# Side-chain edits in a minibinder against a bacterial restriction endonuclease domain-containing protein

The target is a bacterial restriction endonuclease domain-containing protein.

Target sequence: MAATFAHESIPRQAAVPRSVDELLALDVPTLERLYREARVPAIQEVKGNLVGRMLPAPAAHPAVQDAMRAFARQSFFPWRGKTFAPRDAHGGEGWNRVFSDKNLWFRFTTSIGPSRAGAFDALHLDYDHPENPFFIRAIQDEIRTVAPGLWLGQAWLVLGGKPSLGENGRAWLALYFALQNP

Starting binder sequence: NEKAKKNLKEIQELVAKMVIAFGKGDNDEMDKLMKKLKKVFSDFLDNVGGDKELMKEYNDALTKAVFTLAQLQV

Here is the predicted structure of the unmutated complex.
């Protein structure tokens, strides 16, 4: 122990997650750390039909989190993932695939900007477009790269009226999600 | 506080209606319910006064709403 005074320079013996299913197995404190330690993706690195997985809500009771994990594993879970179409290095657009890989719903636009989760950047998915229903526009996503071809995401809800009452003013973190190359 | 508790009960009822509207594919009802929910969440936050137990119940209700929406978008 004395010989390892700087033991924090030694990597923790934990495999880097390689899949959405490995991320699904992690507890919320680990997801929070991974998100903080992740990298901001370049817009053009996130493209094509990504496989998606719902991860737990961080504010939910642990039993509810476990139920969310179990449900997310089911083959009938309606959300399949997201399709990204970058336009250039500064932005692009995408859709969610829901119920079928042919159903491209709820268009979002992409950009790089400050994360709601901390003092770092994220790739933001902005659903605030007139063709989307209000309940979709209330969601604002961001993602960060945790490994090549694997992204950890945060879905934020734009709720509340007083900025002084919440950490991010009019938004709070609803759940994590994961995306990966097929 | 009685106002925050009333707000929370209203939130729980609106979330239950969201689940029903989702099952029917009723996007107009979903839109209406989300607008009401946003207002009641705002009212709750104005009324809760830092009560940690009520905040926990609020987060539980919000999680149910998020779960419903996550089936369409994450």
């Amino acid at each position: 122990m004395a010989a390892t005074f700087a033991h924090e320079s030694i990597p923790r013996q934990a495999a880097v997650p390689r899949s959405v299913d490995e991320l699904l197995a992690l507890d919320v404190p680990t997801l929070e750390r991974l998100y903080r330690e992740a990298r901001v993706p370049a817009i053009q690195e996130v493209k094509g039909n990504l496989v998606g997985r719902m991860l737990p809500a961080p504010a939910a009771h642990p039993a509810v989190q476990d139920a969310m994990r179990a449900f997310a594993r089911q083959s009938f879970f309606p959300w399949r993932g997201k399709t990204f179409a970058p336009r250039d290095a500064h932005g692009g657009e995408g859709w969610n695939r829901v119920f079928s890989d042919k159903n491209l719903w709820f268009r979002f636009t992409t950009s790089i900007g400050p994360s709601r989760a901390g003092a770092f950047d994220a790739l933001h998915l902005d659903y605030d477009h007139p063709e989307n229903p209000f309940f979709i526009r209330a969601i604002q996503d961001e993602i960060r790269t945790v490994a090549p071809g694997l992204w950890l995401g945060q879905a934020w809800l734009v709720l509340g009226g007083k900025p002084s009452l919440g950490e991010n003013g009019r938004a709070w973190l609803a759940l994590y999600f994961a995306l990966q190359n097929p | 506080n009685e106002k925050a508790k009333k707000n929370l009960k209203e939130i729980q009822e609106l979330v239950a209606k969201m689940v029903i509207a989702f099952g029917k594919g009723d996007n107009d009802e979903m839109d209406k319910l989300m607008k009401k929910l946003k207002k009641v969440f705002s009212d709750f936050l104005d009324n809760v006064g830092g009560d940690k137990e009520l905040m926990k119940e609020y987060n539980d209700a919000l999680t149910k709403a998020v779960f419903t929406l996550a089936q369409l978008q994450v």

All structures and outcomes described here are computational predictions, and none comes from a binding experiment.

1. The paired edit F41->V/Q73->A is expected to enhance affinity over the starting design and becomes the running best. Binder V41, in helix 2, rests against target L159, while binder A73, in the terminal loop, only grazes target W79, N96, F106, I136 and I139. The starting design has no reliable placement to compare with, and neither edit can be credited alone.

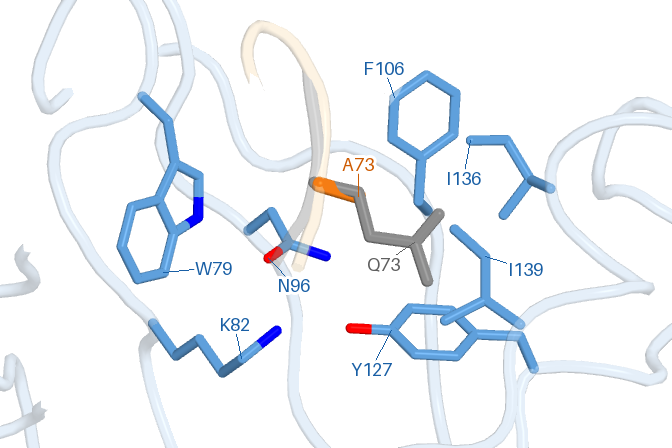
Q73->A, with the old side chain gray, the new one orange and target residues, including W79, N96 and F106, blue. Here and below, any dashes link polar atoms that lie close in one sampled model; the text follows the consensus of the predictions, so the two can differ.

2. N27->H/D31->L scores far below the running best. In binder helix 2, N27 lies against target F135, and D31 touches target P133 and F134 while hydrogen bonding to the backbone of F134 and F135. The variant cannot be placed with confidence. A leucine side chain cannot make those hydrogen bonds, a plausible cause, although the histidine may contribute.

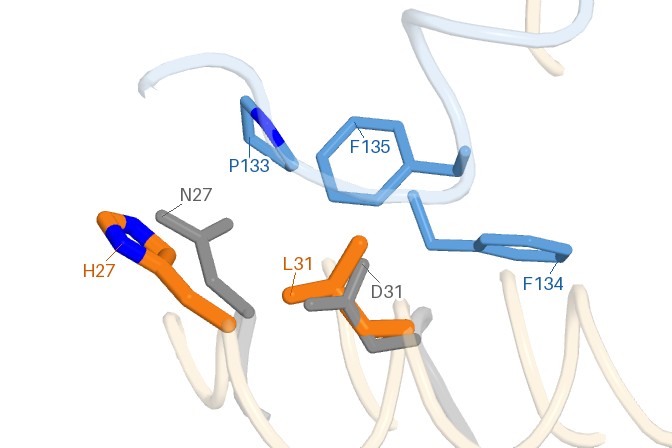
N27->H/D31->L, laid onto the earlier design's pose, beside target P133, F134 and F135.

3. With V74->I, predicted affinity decreases sharply. V74, the binder's last residue, sits against target W79, L175 and F177, and its backbone hydrogen bonds to target K82 and Y127. Isoleucine adds only a methylene group, yet the variant has no dependable binding mode, so there are no new contacts to explain the loss.

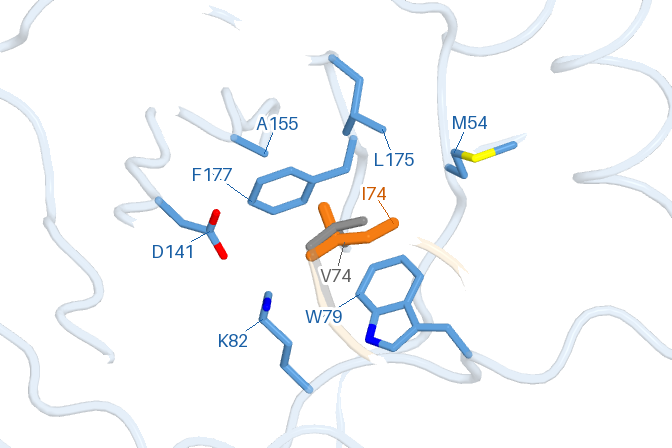
V74->I among target residues including W79, K82, L175 and F177.

4. With L72->I, predicted affinity increases greatly, and the edit is carried forward. In binder helix 3, L72 contacts target F106, whereas I72 also reaches V98 and W105. Branching closer to the backbone appears to fit this hydrophobic patch better. Nearby, binder A73 settles against target F106, and binder Q71 shifts from target F77 to F71.

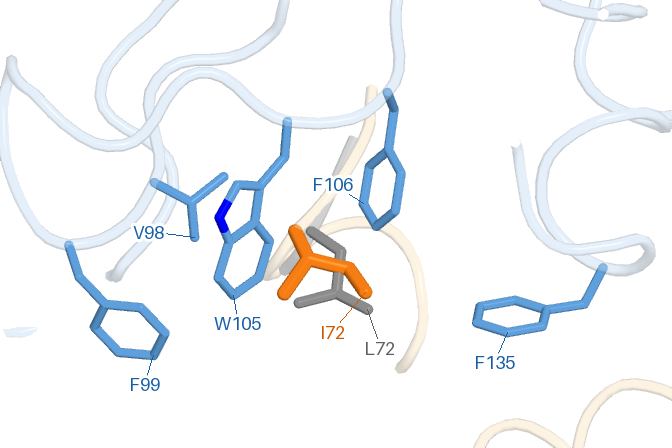
L72->I with target V98, F99, W105, F106 and F135.

5. D31->Y/A73->H is expected to reduce affinity greatly. The edits replace the binder aspartate that bonds to the backbone of target F134 and F135, and the small alanine that lies against target F106. No trustworthy pose emerges. Lost hydrogen bonds, crowding by the larger rings, or both could be responsible.

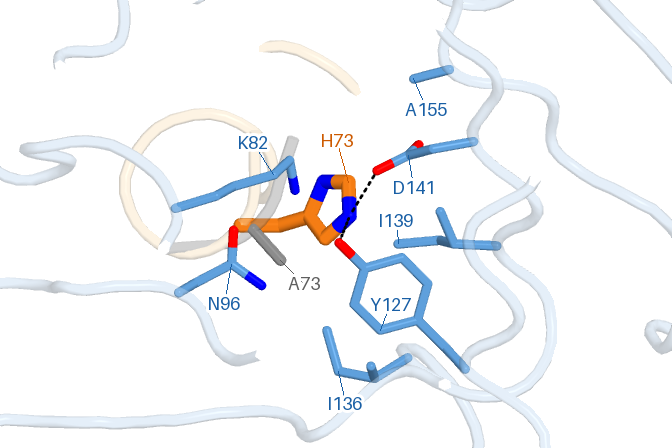
A73->H near target residues including K82, N96, Y127 and I139.

6. The single edit D31->N scores below the running best. Binder N31 still hydrogen bonds to the backbone of target F134 and F135 and still touches F134, but loses the contact with target P133. These phenylalanines begin a target helix, where exposed backbone amides generally favor a negative charge, so the neutral asparagine may be a poorer partner than aspartate.

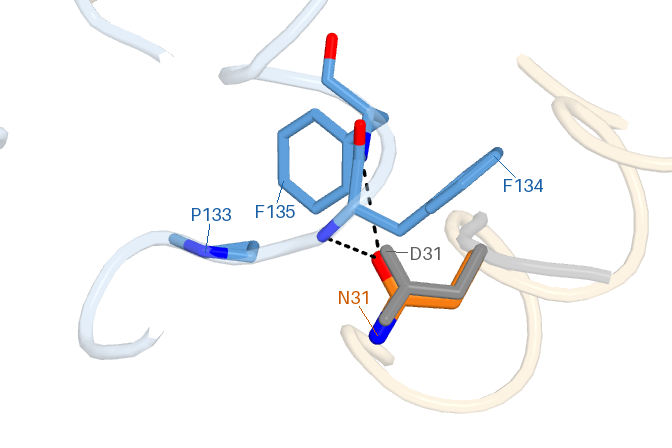
D31->N beside target P133, F134 and F135.

7. For F67->Y/A70->L, both in binder helix 3, predicted affinity decreases steeply. Binder F67 lies against target M54, M68 and F71, whereas Y67 keeps only M68 and hydrogen bonds to its backbone. Binder position 70 trades target M54 for I139 and L175, and binder I72 loses target W105. The added bulk may displace the helix from its hydrophobic seat, but the two effects cannot be separated.

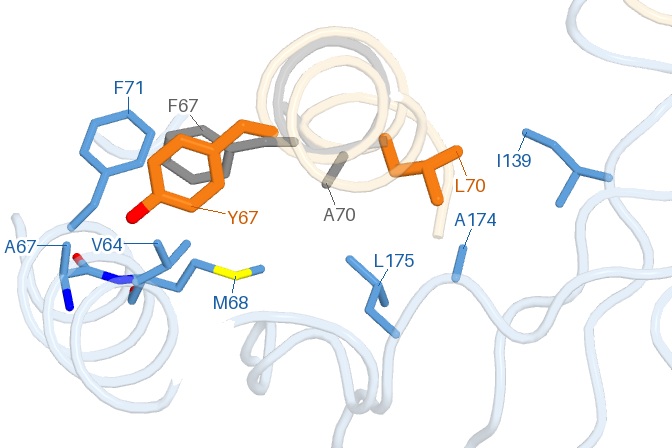
F67->Y/A70->L with target residues including M68, F71, I139 and L175.

8. V74->Y is expected to reduce affinity. Binder Y74 contacts target I139, D141, A155, L175 and F177, hydrogen bonds to D141, and pairs its backbone with that of target M54. However, it gives up valine's packing against target W79 and the backbone bonds to K82 and Y127. Binder A73 now bonds through its backbone to target W79 and K82 but leaves F106. The new contacts apparently fail to repay this rearrangement of the tail.

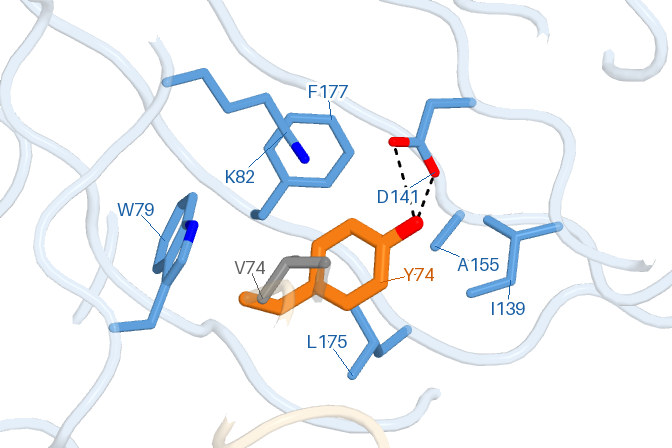
V74->Y among target residues including W79, I139, D141 and F177.

9. V41->L scores far below the running best. Either side chain at this helix 2 position touches target L159, but with leucine, binder L62 loses its own contact with L159. Binder Q71 also moves from target F71 to F77. The longer side chain may keep L159 from nestling between the two binder helices.

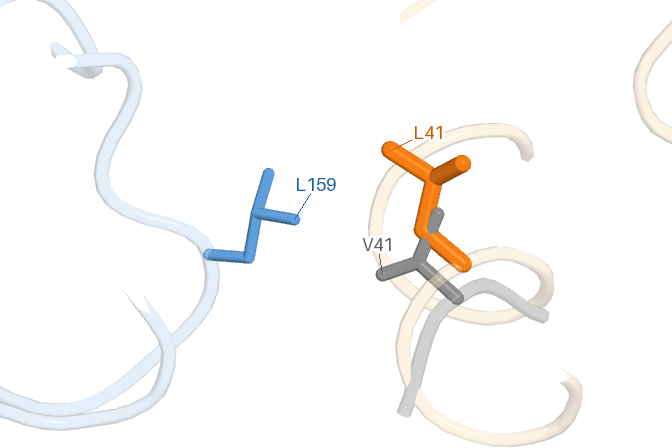
V41->L next to target L159.

10. M30->I/I72->V brings a large decrease in predicted affinity. Binder position 30, in helix 2, still meets target F135, and binder V72 retains target V98, W105 and F106. The contacts therefore do not explain the result, and this trial isolates neither edit.

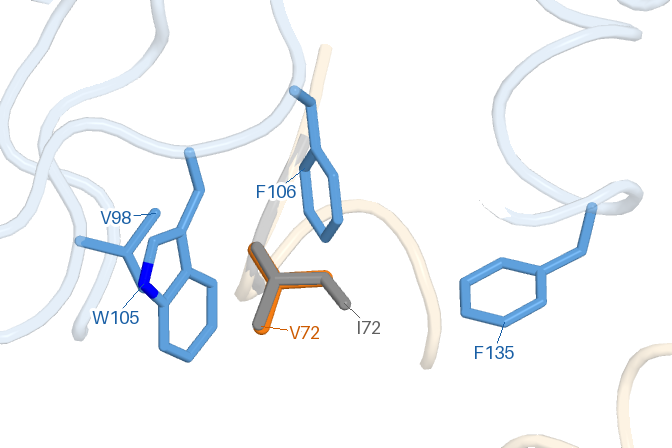
I72->V with target V98, F99, W105, F106 and F135.

11. Y58->A/N59->H, in binder helix 3, is expected to reduce affinity substantially. Binder Y58 only brushes target L159 and W172, and A58 has no lasting target contact. Binder H59 keeps asparagine's hydrogen bond to target W172, but leans on that ring instead of target A59. Either the missing tyrosine bulk or the altered fit at position 59 could matter.

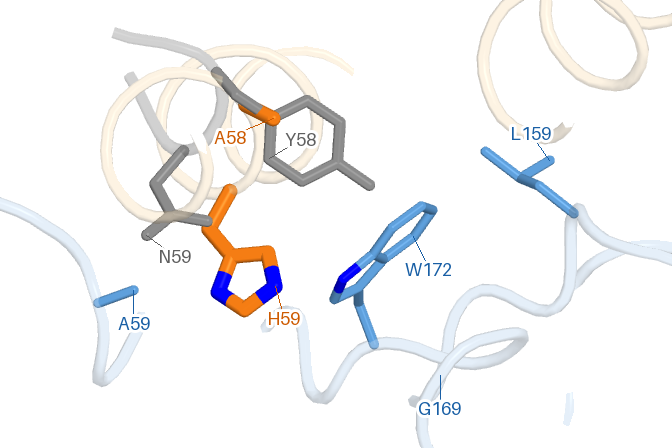
Y58->A/N59->H near target A59, L159, G169 and W172.

12. V19->A/V74->I scores about level with the running best and is not retained. Binder position 19, in helix 1, makes no persistent target contact with either side chain. Binder I74 keeps target W79 and F177 and adds M54, but lacks the backbone bonds to target K82 and Y127. Binder A70 also loses target M54, and binder Q71 loses target F71, so gains and losses may cancel. The contrast with trial 3, where the binder had L72 and V19, suggests that the effect of I74 depends on the surrounding sequence.

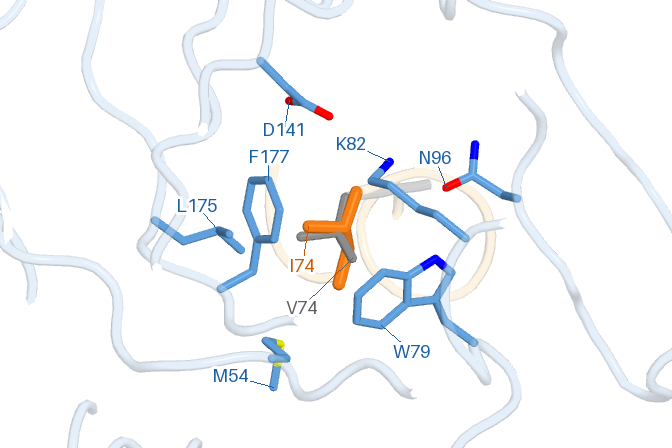
V74->I with target residues including M54, W79, K82 and F177.

13. Predicted affinity decreases with Y58->I. The binder tyrosine's glancing contacts with target L159 and W172 disappear, and isoleucine makes no steady ones in their place. Position 58 thus matters despite its marginal contact, perhaps because the ring shields the interface edge or supports the binder's own fold.

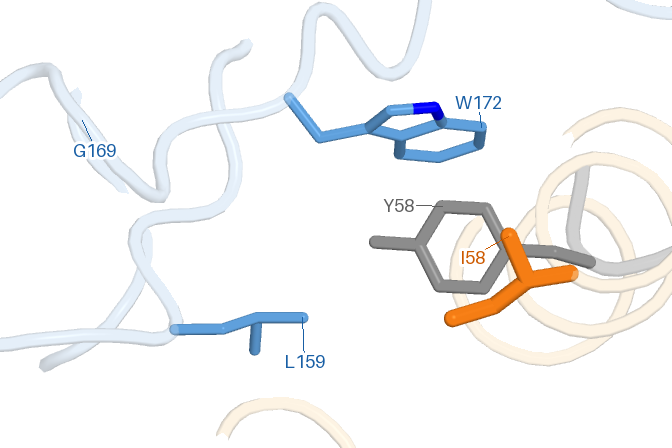
Y58->I near target L159, G169 and W172.

14. V66->A/V74->I scores far above the running best and replaces it. In binder helix 3, A66 keeps target W172 and A174 but no longer touches L175. Binder I74 again adds target M54 to W79 and F177 while losing the backbone bonds, and binder Q71 moves from target F71 to F77. Comparison with trial 12 points to A66, alone or together with I74, though that variant also differs at position 19. A smaller side chain may let the helix sit closer to the target strand.

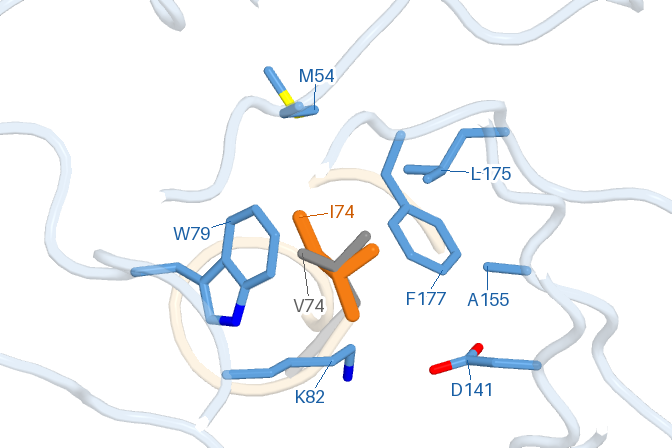
V74->I among target residues including M54, W79, L175 and F177.

15. L62->W is expected to reduce affinity greatly. Binder L62, in helix 3, fits against target L159 and W172, whereas the tryptophan variant finds no reliable position on the target. The indole ring is probably too large for the space that leucine fills.

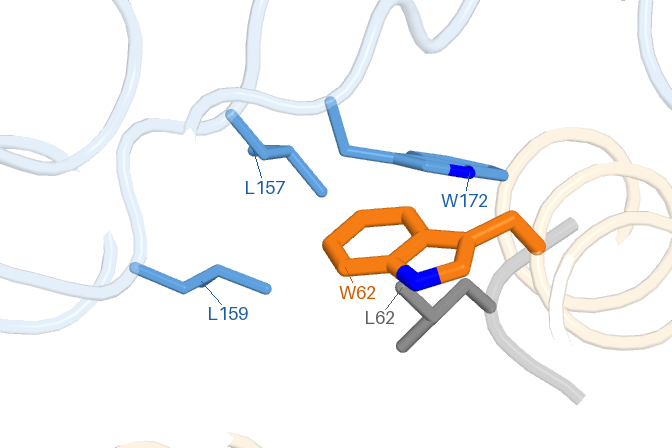
L62->W, laid onto the earlier design's pose, with target L157, L159 and W172.

16. T63->V/I72->V leaves predicted affinity essentially unchanged, and the running best stands. In binder helix 3, T63 skims target A57, A59, A60, V64 and W172, and V63 makes firmer contact with all but V64. Binder V72 keeps target V98, W105 and F106, and binder L69 gains target L157. The edits may be individually neutral or may offset each other. Valine's tolerance at position 72 here casts suspicion on M30->I in trial 10, without proving it responsible.

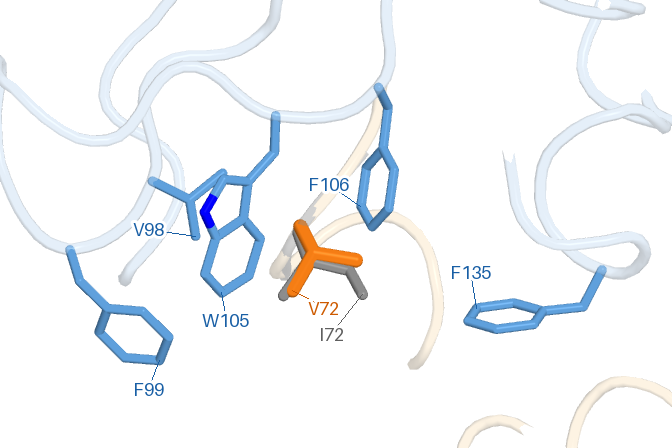
I72->V beside target residues including V98, W105 and F106.

The best design overall is that of trial 14, which carries F41->V/V66->A/L72->I/Q73->A/V74->I. It scores far above the starting design and has a confidently predicted interface.

Final binder sequence: NEKAKKNLKEIQELVAKMVIAFGKGDNDEMDKLMKKLKKVVSDFLDNVGGDKELMKEYNDALTKAAFTLAQIAI

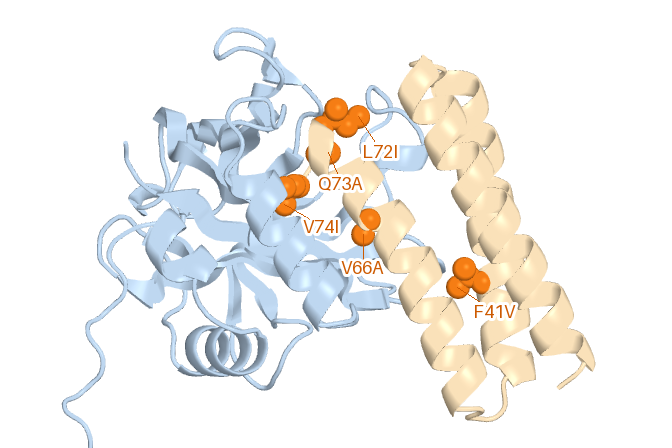
The whole final complex, with the target pale blue, the binder pale orange and the side chains that differ from the start as orange spheres.

The predictions favor a largely hydrophobic interface carried by binder helices 2 and 3 and the terminal loop. In helix 2, they favor aspartate at position 31 to bond to the backbone of target F134 and F135, with binder N27, M30, M34, K35 and K38 around those rings. Target L159 is best met by moderately sized aliphatic side chains, binder V41 and L62, with tyrosine retained at binder position 58. The final model also has a hydrogen bond from binder N59 to target W172 and a salt bridge from binder D46 to target R170, neither tested in isolation.

Toward the binder's C terminus, the predictions favor isoleucine at position 72 against target V98, W105 and F106. Evidence from paired edits also supports phenylalanine at binder position 67 against target M54, M68 and F71, and alanine at binder positions 66, 70 and 73. Binder I74 suits target M54, W79 and F177 when accompanied by binder A66 and I72.

The predictions disfavor replacing binder D31 or Y58, and variants that put leucine at binder position 41 or 70, tryptophan at 62, histidine at 73, or tyrosine at 67 or 74. On this surface, added bulk often displaces existing contacts, so a close fit appears to matter more than reaching additional target residues.